Q: Which surface does this minibinder cover on its target, the small subunit of acetolactate synthase from Peptoniphilaceae?

A: An exposed strand edge, with a neighbouring helix on one side and a strand near the C-terminus on the other. A structure prediction model supplies every structure and outcome here; none is measured.

Q: The target sequence is MKNLSTINVFVHNNAGILTRISSIFSRRGFNIESINAAVSSDDNKTRIIATISEDPDMVRQVVNQIEKLEDVIDLEIMDNENFISREMLLVKLKIHSSDYLELNALTSLYKAKIIDYSSDNLFLEMTGYKNNLDDFLKIISKYQVEDVIRTGITGIKRN

The starting binder is DEETEEERRRRSRVKVLEGLFELAREYGVEINAEDVYNLSPDFDAANFVSAPPDATIEQLPDAVIVTTKTVQVIIYLDPLTGDLVMSLRRKN

In silico complex, binder last:
């Protein structure tokens, strides 16, 4: 069973900062499950959130190395006590009209949204915790899933 | 000088994402950094993103989504903050 760790890195904008962080991951051969970077529209800062499938001790070594970079303002390993974490899911389904009633009930139960539809396609959006998205995907796998888009985990600090 | 101050700021923000563009290239997805900041209804991502032949490139009004066998890359403007966001996720 693989361990997933999500790190939240806050940095000053510097054209080379993501290159340096990526290089640290690459040199260690880390399995990156996802990485998000949000570059601020109006200040000199970027938030980077990476989910890594590696042993916790190796993750700690990488965290220590990233923390030493000049432009790093803050770095934390995310957990449920200190962060609210979310991921967005978009799904395209090929459907028959007879499926619509059941899908409407399932989307309501899982707090997902039907965001568009055509004669034989249904588009769903769901935002939630990773495990909830995984469960929803399993439930709807009985339909013809044409495409799945996932953003990877993002989060905001509680305190 | 034909470039506005806003265009210069967008270009500067796109340069911050270079490390992720480099990581995406390892999976065969090349993104022309200069064109990403021009997300608009007339933007045609297929002209500015190169991907393996079996990849899909989807363009929405404010987002570009590239899906290969191994990775999914999303570039978009956050509608609440205006932040330029890039996401790279491995496919299982």
């Amino acid at each position: 069973m693989k361990n997933l760790s999500t790190i939240n890195v806050f940095v000053h904008n510097n054209a080379g900062i993501l290159t340096r962080i990526s290089s640290i991951f690459s040199r260690r051969g880390f399995n990156i499950e996802s990485i998000n970077a949000a570059v601020s529209s109006d200040d000199n800062k970027t938030r980077i959130i990476a989910t890594i499938s590696e042993d916790p001790d190796m993750v700690r070594q990488v965290v220590n190395q990233i923390e030493k970079l000049e432009d790093v303002i803050d770095l934390e390993i995310m957990d449920n006590e200190n962060f609210i974490s979310r991921e967005m899911l978009l799904v395209k389904l090929k459907i028959h009209s007879s499926d619509y009633l059941e899908l409407n009930a399932l989307t309501s139960l899982y707090k997902a949204k039907i965001i568009d539809y055509s004669s034989d396609n249904l588009f769903l959006e769901m935002t939630g915790y990773k495990n909830n998205l995984d469960d929803f995907l399993k439930i709807i796998s009985k339909y013809q899933v044409e495409d799945v888009i996932r953003t990877g985990i993002t989060g905001i600090k509680r305190n | 000088d034909e470039e506005t101050e806003e265009e210069r700021r967008r270009r500067s923000r796109v340069k911050v994402l270079e490390g992720l563009f480099e990581l995406a290239r390892e999976y065969g997805v090349e993104i022309n950094a200069e064109d990403v900041y021009n997300l608009s209804p007339d933007f045609d991502a297929a002209n500015f993103v190169s991907a393996p032949p079996d990849a899909t490139i989807e363009q929405l009004p404010d987002a570009v989504i590239v899906t290969t066998k191994t990775v999914q890359v999303i570039i978009y403007l956050d509608p609440l903050t205006g932040d330029l966001v890039m996401s790279l996720r491995r496919k299982n």

How do they meet?

A: The binder's fourth strand pairs with the target's backbone from E33 to V39. Its first helix covers target N13, L18, I35 and V39, while its second and third strands meet target I149. Each mutant is compared with the incumbent, the best design so far.

Q: Would I regret ordering Q72D with R90V?

A: No, predicted binding improves, making this the incumbent. In the third strand, D72 keeps contact with target I149 and a hydrogen bond to R150's backbone, losing the one to V148. In the fourth, V90 gives up arginine's bond to target N31 but stays paired with E33. Valine suits strands, which may help, though neither change is tested alone.

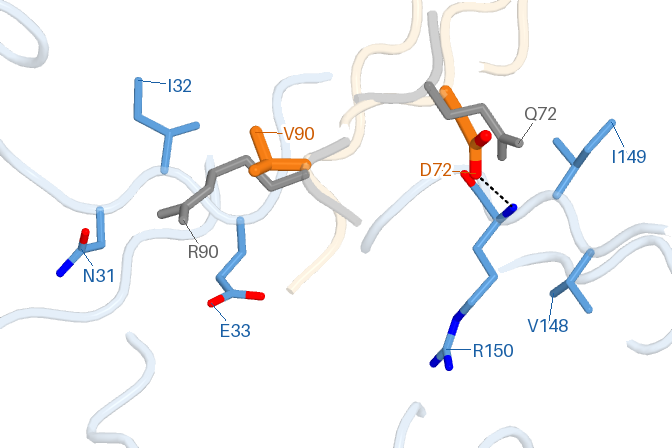
Q72D and R90V near target N31–E33 and V148–R150, with old side chains gray, new ones orange and target residues blue. Dashes in these pictures mark polar contacts in a single prediction; the description keeps to bonds found in a majority of the models.

Q: Do V16K and R89E make a better or a worse binder?

A: A far worse one, by prediction. In the first helix, K16 still meets target N13 and V39, but brings a charge to a greasy contact. In the fourth strand, E89 escapes arginine's like-charge pairing with target R150 only to face the acidic E87. Either could be costly, and binder T81 and D83 also lose their hydrogen bonds to target S41.

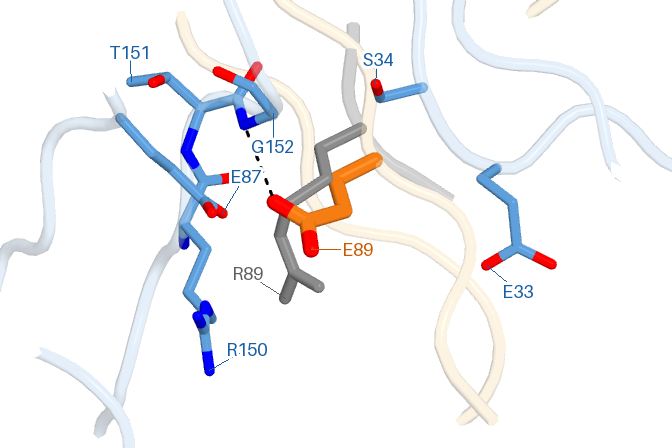
R89E beside target S34, E87, R150 and G152.

Q: Would you expect R9I, R13Q and V85S to loosen the hold?

A: No, the modelled hold tightens, and this becomes the incumbent. In the first helix, I9 reaches target S41, where R9 had no steady contact. Q13 goes beyond arginine's simple contact, hydrogen bonding to the backbone of target V39 and S40. S85, in the pairing strand, meets target A38 as valine did. The helix seems better anchored, but the credit is shared.

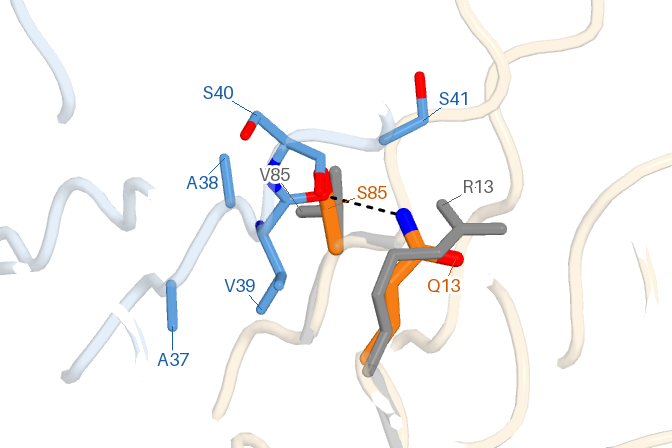
R13Q and V85S along target A37–S41.

Q: Good or bad for binding: E26M, I65Y and R89N?

A: Neither, in the prediction, so the incumbent stays. M26, in the first helix, only grazes target S26. Y65, in the second strand, adds target L90 to its contact with I149. N89 still lies against target S34 and R150, so arginine appears replaceable here.

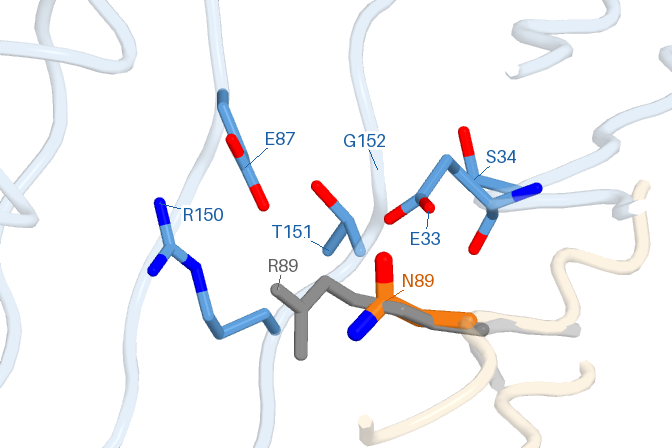
R89N near target S34, E87 and R150.

Q: Say what K15E, Y37A and D72N do to the interaction.

A: Nothing notable is predicted, and they aren't kept. E15, in the first helix, sits closer against target A15, while binder position 37, in the second helix, has no steady contact either way. N72 reproduces aspartate's contacts, suggesting the charge is optional. Q13 loses its bonds to the target backbone without evident cost.

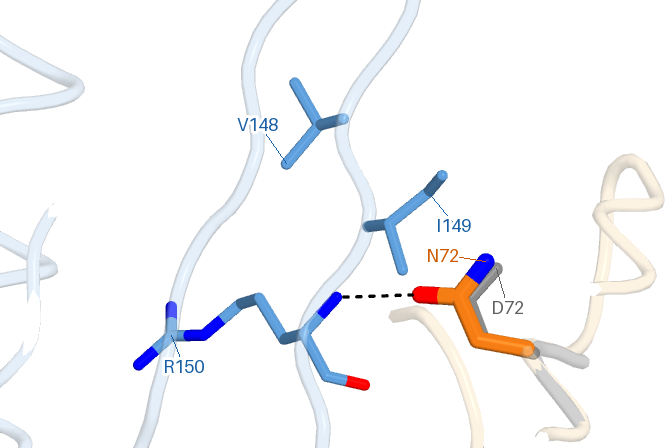
D72N beside target V148, I149 and R150.

Q: Are E7Q and E26R changes I'd regret?

A: Not really; computed binding is about the same, and the incumbent stands. Both are in the first helix, where position 7 stays clear of the target. R26 gains a hydrogen bond to target S26, but such a peripheral bond may be worth little, and Q13 loses its bond to target S40.

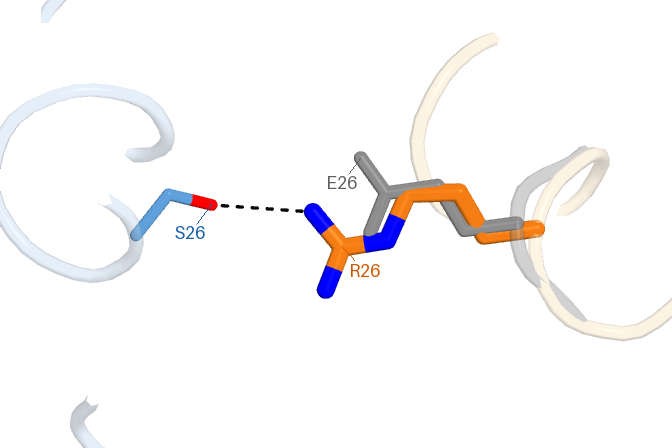
E26R beside target S26.

Q: Better or worse with L17W, V90Y and K91V?

A: Far worse, as the model cannot place the binder reliably. In the incumbent, L17 rests on target V39, V90 pairs with E33, and K91, just past the strand, brushes V148. Large aromatic rings might crowd the fit, but there are no trustworthy new contacts to confirm that.

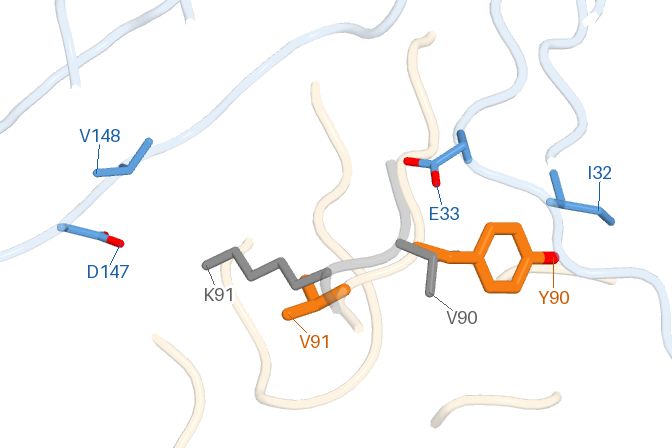
V90Y and K91V with target I32, E33, D147 and V148.

Q: Should Q13F, K15M and R89A loosen the hold?

A: Yes, the predicted loss is large. F13 trades glutamine's hydrogen bonds for contact with target A37, A38, V39 and T46, while binder V16 and L17 come off V39, hinting that the ring displaces the helix. M15 settles against target A15, and the short A89 only skims the S34 and R150 that arginine covered.

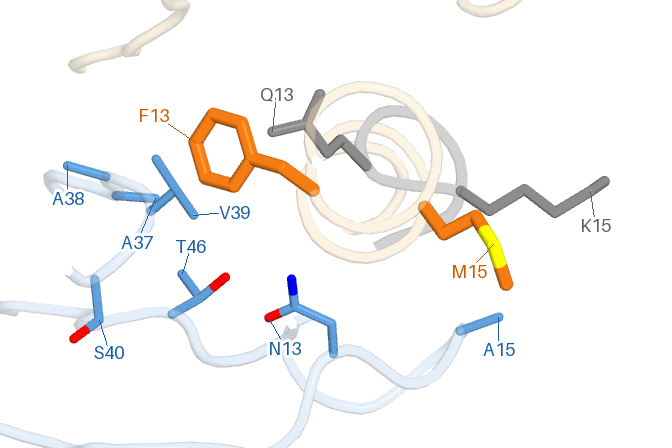
Q13F and K15M near target A15, A37–S40 and T46.

Q: Are K15R, D72Q and S85T good or bad?

A: Neither; the prediction hardly moves, so the incumbent remains. R15 grazes target A15 as lysine did, and T85 only lightly meets A37 and A38. Q72 restores the bond to target V148's backbone. That this reversal is tolerated cautions against crediting D72 for the earlier gain.

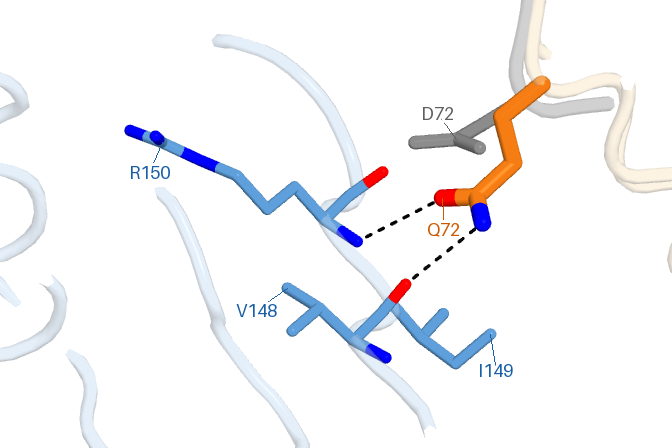
D72Q beside target V148, I149 and R150.

Q: What do E26Q and K91N do to the interaction?

A: It holds, according to the model, and neither is carried forward. Binder position 26 has no steady partner before or after, and N91 loses only lysine's faint touch on target V148. Both appear marginal to the interface.

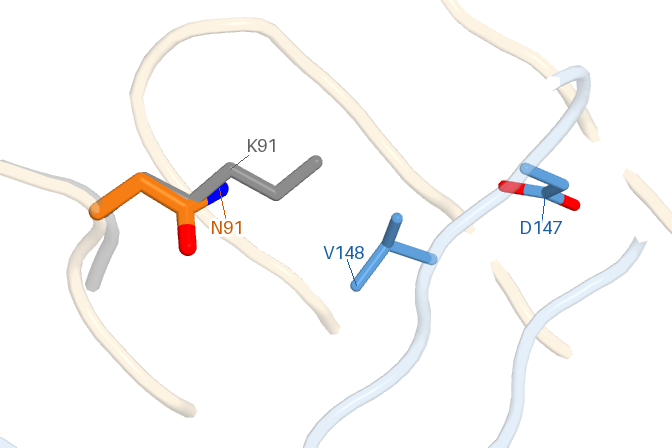
K91N near target D147 and V148.

Q: Would I regret D72W, S87I and R89Q?

A: Probably; predicted binding gets worse. W72 spreads over target V148 to R150, its backbone partner switching from R150 to V148. I87, in the pairing strand, adds target T151 to serine's contact with N36. Q89 bonds to the backbone of target E33 and G152. These richer contacts don't explain the decline.

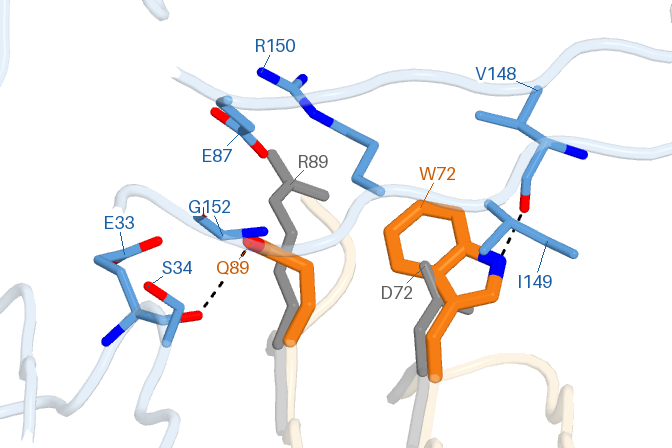
R89Q and D72W near target E33, S34, V148–R150 and G152.

Q: Do L20Y and V90L give a better or a worse binder?

A: A far worse one in the prediction, with no dependable binding arrangement. The incumbent's L20 reaches from the first helix to target L18 and I35, a hydrophobic patch that may not accommodate tyrosine. Leucine also favors strands less than valine does, which could disturb the pairing with target E33. Both explanations are conjecture.

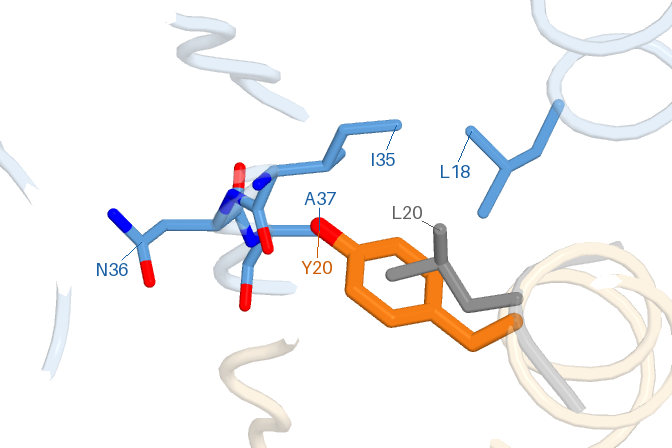
L20Y with target L18 and I35–A37.

Q: Do you expect L84F, M86I and R89W to loosen the hold?

A: Yes, greatly; the model again finds no convincing complex. All lie in the pairing strand, where L84 and M86 bond through their backbones to target V39 and A37, and R89 lies against S34 and R150. Any of the new side chains could in principle keep backbone bonds, so bulk or branching may be the trouble.

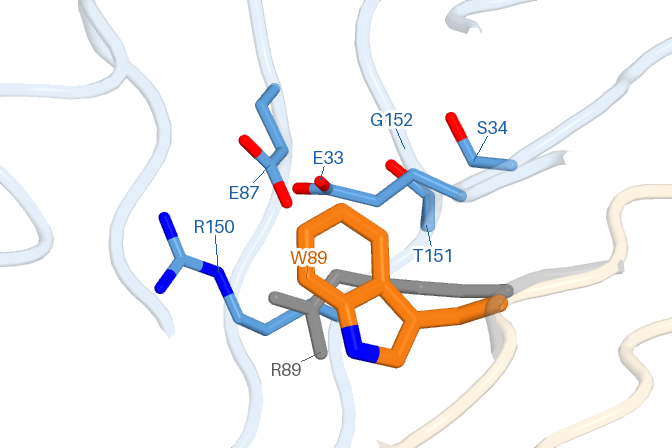
R89W with target S34, E87 and R150.

Q: Good or bad: L84V with R89Q?

A: Bad, as modelled. V84 stays paired with target V39, but binder V16 loses that residue and Q13 loses its bonds to V39 and S40. The smaller side chain may support the helix less well. Q89 again bonds to target E33 and G152, and its presence in another weaker mutant makes it suspect too.

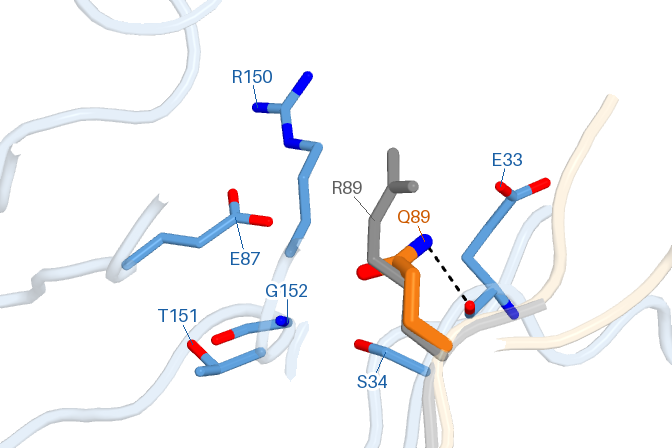
R89Q near target E33, S34, R150 and G152.

Q: Say what K15E and T67S do to the interaction.

A: They tighten it in the prediction, giving a new incumbent. E15, like lysine, just brushes target A15. In the second strand, threonine only grazed target D147 and I149, whereas S67 hydrogen bonds to D147 and rests against I149. Dropping the methyl may let the hydroxyl approach. K15E appeared earlier without a gain, which points toward T67S without isolating it.

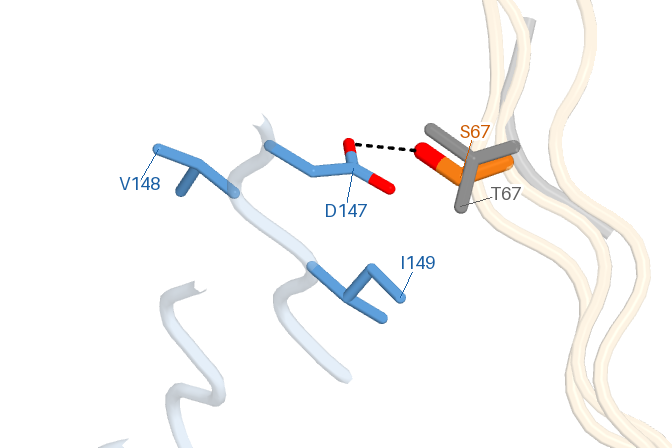
T67S beside target D147, V148 and I149.

Q: Would I regret ordering I9R, D72Q and S85V?

A: Probably; computed binding worsens with these returns to starting residues. R9 scarcely reaches target S41, V85 still meets A38, and Q72 regains its bond to V148. Binder S67, meanwhile, loses both D147 and I149. Since Q72 was tolerated before, the cause may lie with the other changes or with how it fits alongside S67.

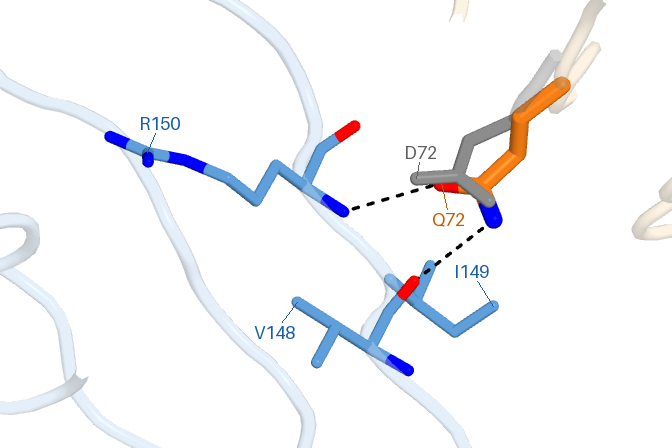
D72Q next to target V148, I149 and R150.

Q: Better or worse with E15S and E22L?

A: Worse, by prediction. Both sit at the fringe of the first helix: S15 skims target A15 and G16, and L22 grazes T19 as glutamate did. Those contacts explain little, though farther away binder I9 and T81 lose target S41, and Q13 loses its bond to V39.

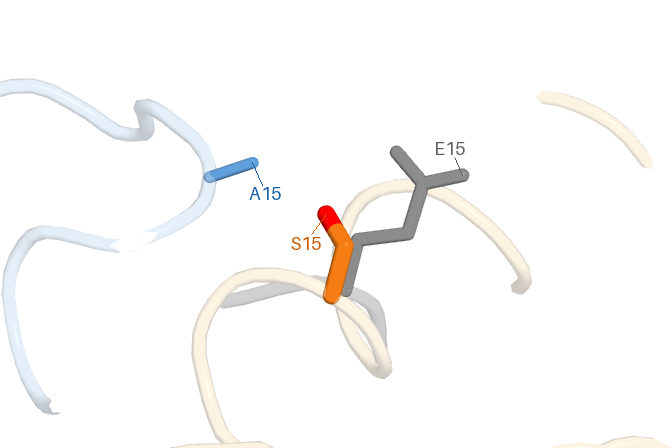
E15S beside target A15.

Q: Which design comes out best overall?

A: The one carrying R9I, R13Q, K15E, T67S, Q72D, V85S and R90V. It has a confidently modelled interface and is predicted to bind far better than the start.

Its sequence is DEETEEERIRRSQVEVLEGLFELAREYGVEINAEDVYNLSPDFDAANFVSAPPDATIEQLPDAVIVSTKTVDVIIYLDPLTGDLSMSLRVKN

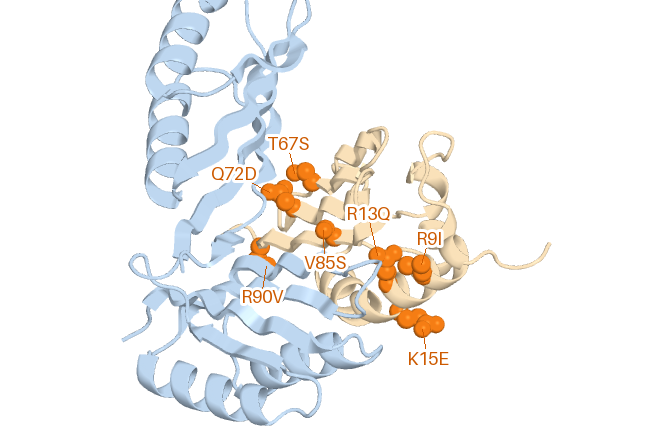
The final complex, with the target pale blue, the binder pale orange and side chains that differ from the start as orange spheres.

Q: What does this target want from a binder?

A: The predictions favor a strand paired along target E33 to V39, here through the backbones of binder L84, M86, L88 and V90, with small residues at 85 and 87. Beside it, they favor aliphatic V16, L17 and L20 covering target V39, L18 and I35. Binder I9 against target S41 and a hydrogen-bonding Q13 accompany a gain at that end of the site.

At the other end, they favor a small hydroxyl at binder 67 for target D147, I65 against I149, and a modest polar residue at 72 to bond with R150's backbone. Arginine at binder 89 is the safer choice, although asparagine is tolerated. Positions 7, 26 and 37 seem to matter little.

Be wary of a charge at binder 16, an acid at 89 facing target E87, and aromatic rings at 13, 17, 20, 72, 84, 89 or 90. Each appears only alongside other changes, so the warnings are tentative, but every such mutant is predicted to bind worse, even when it gains contacts.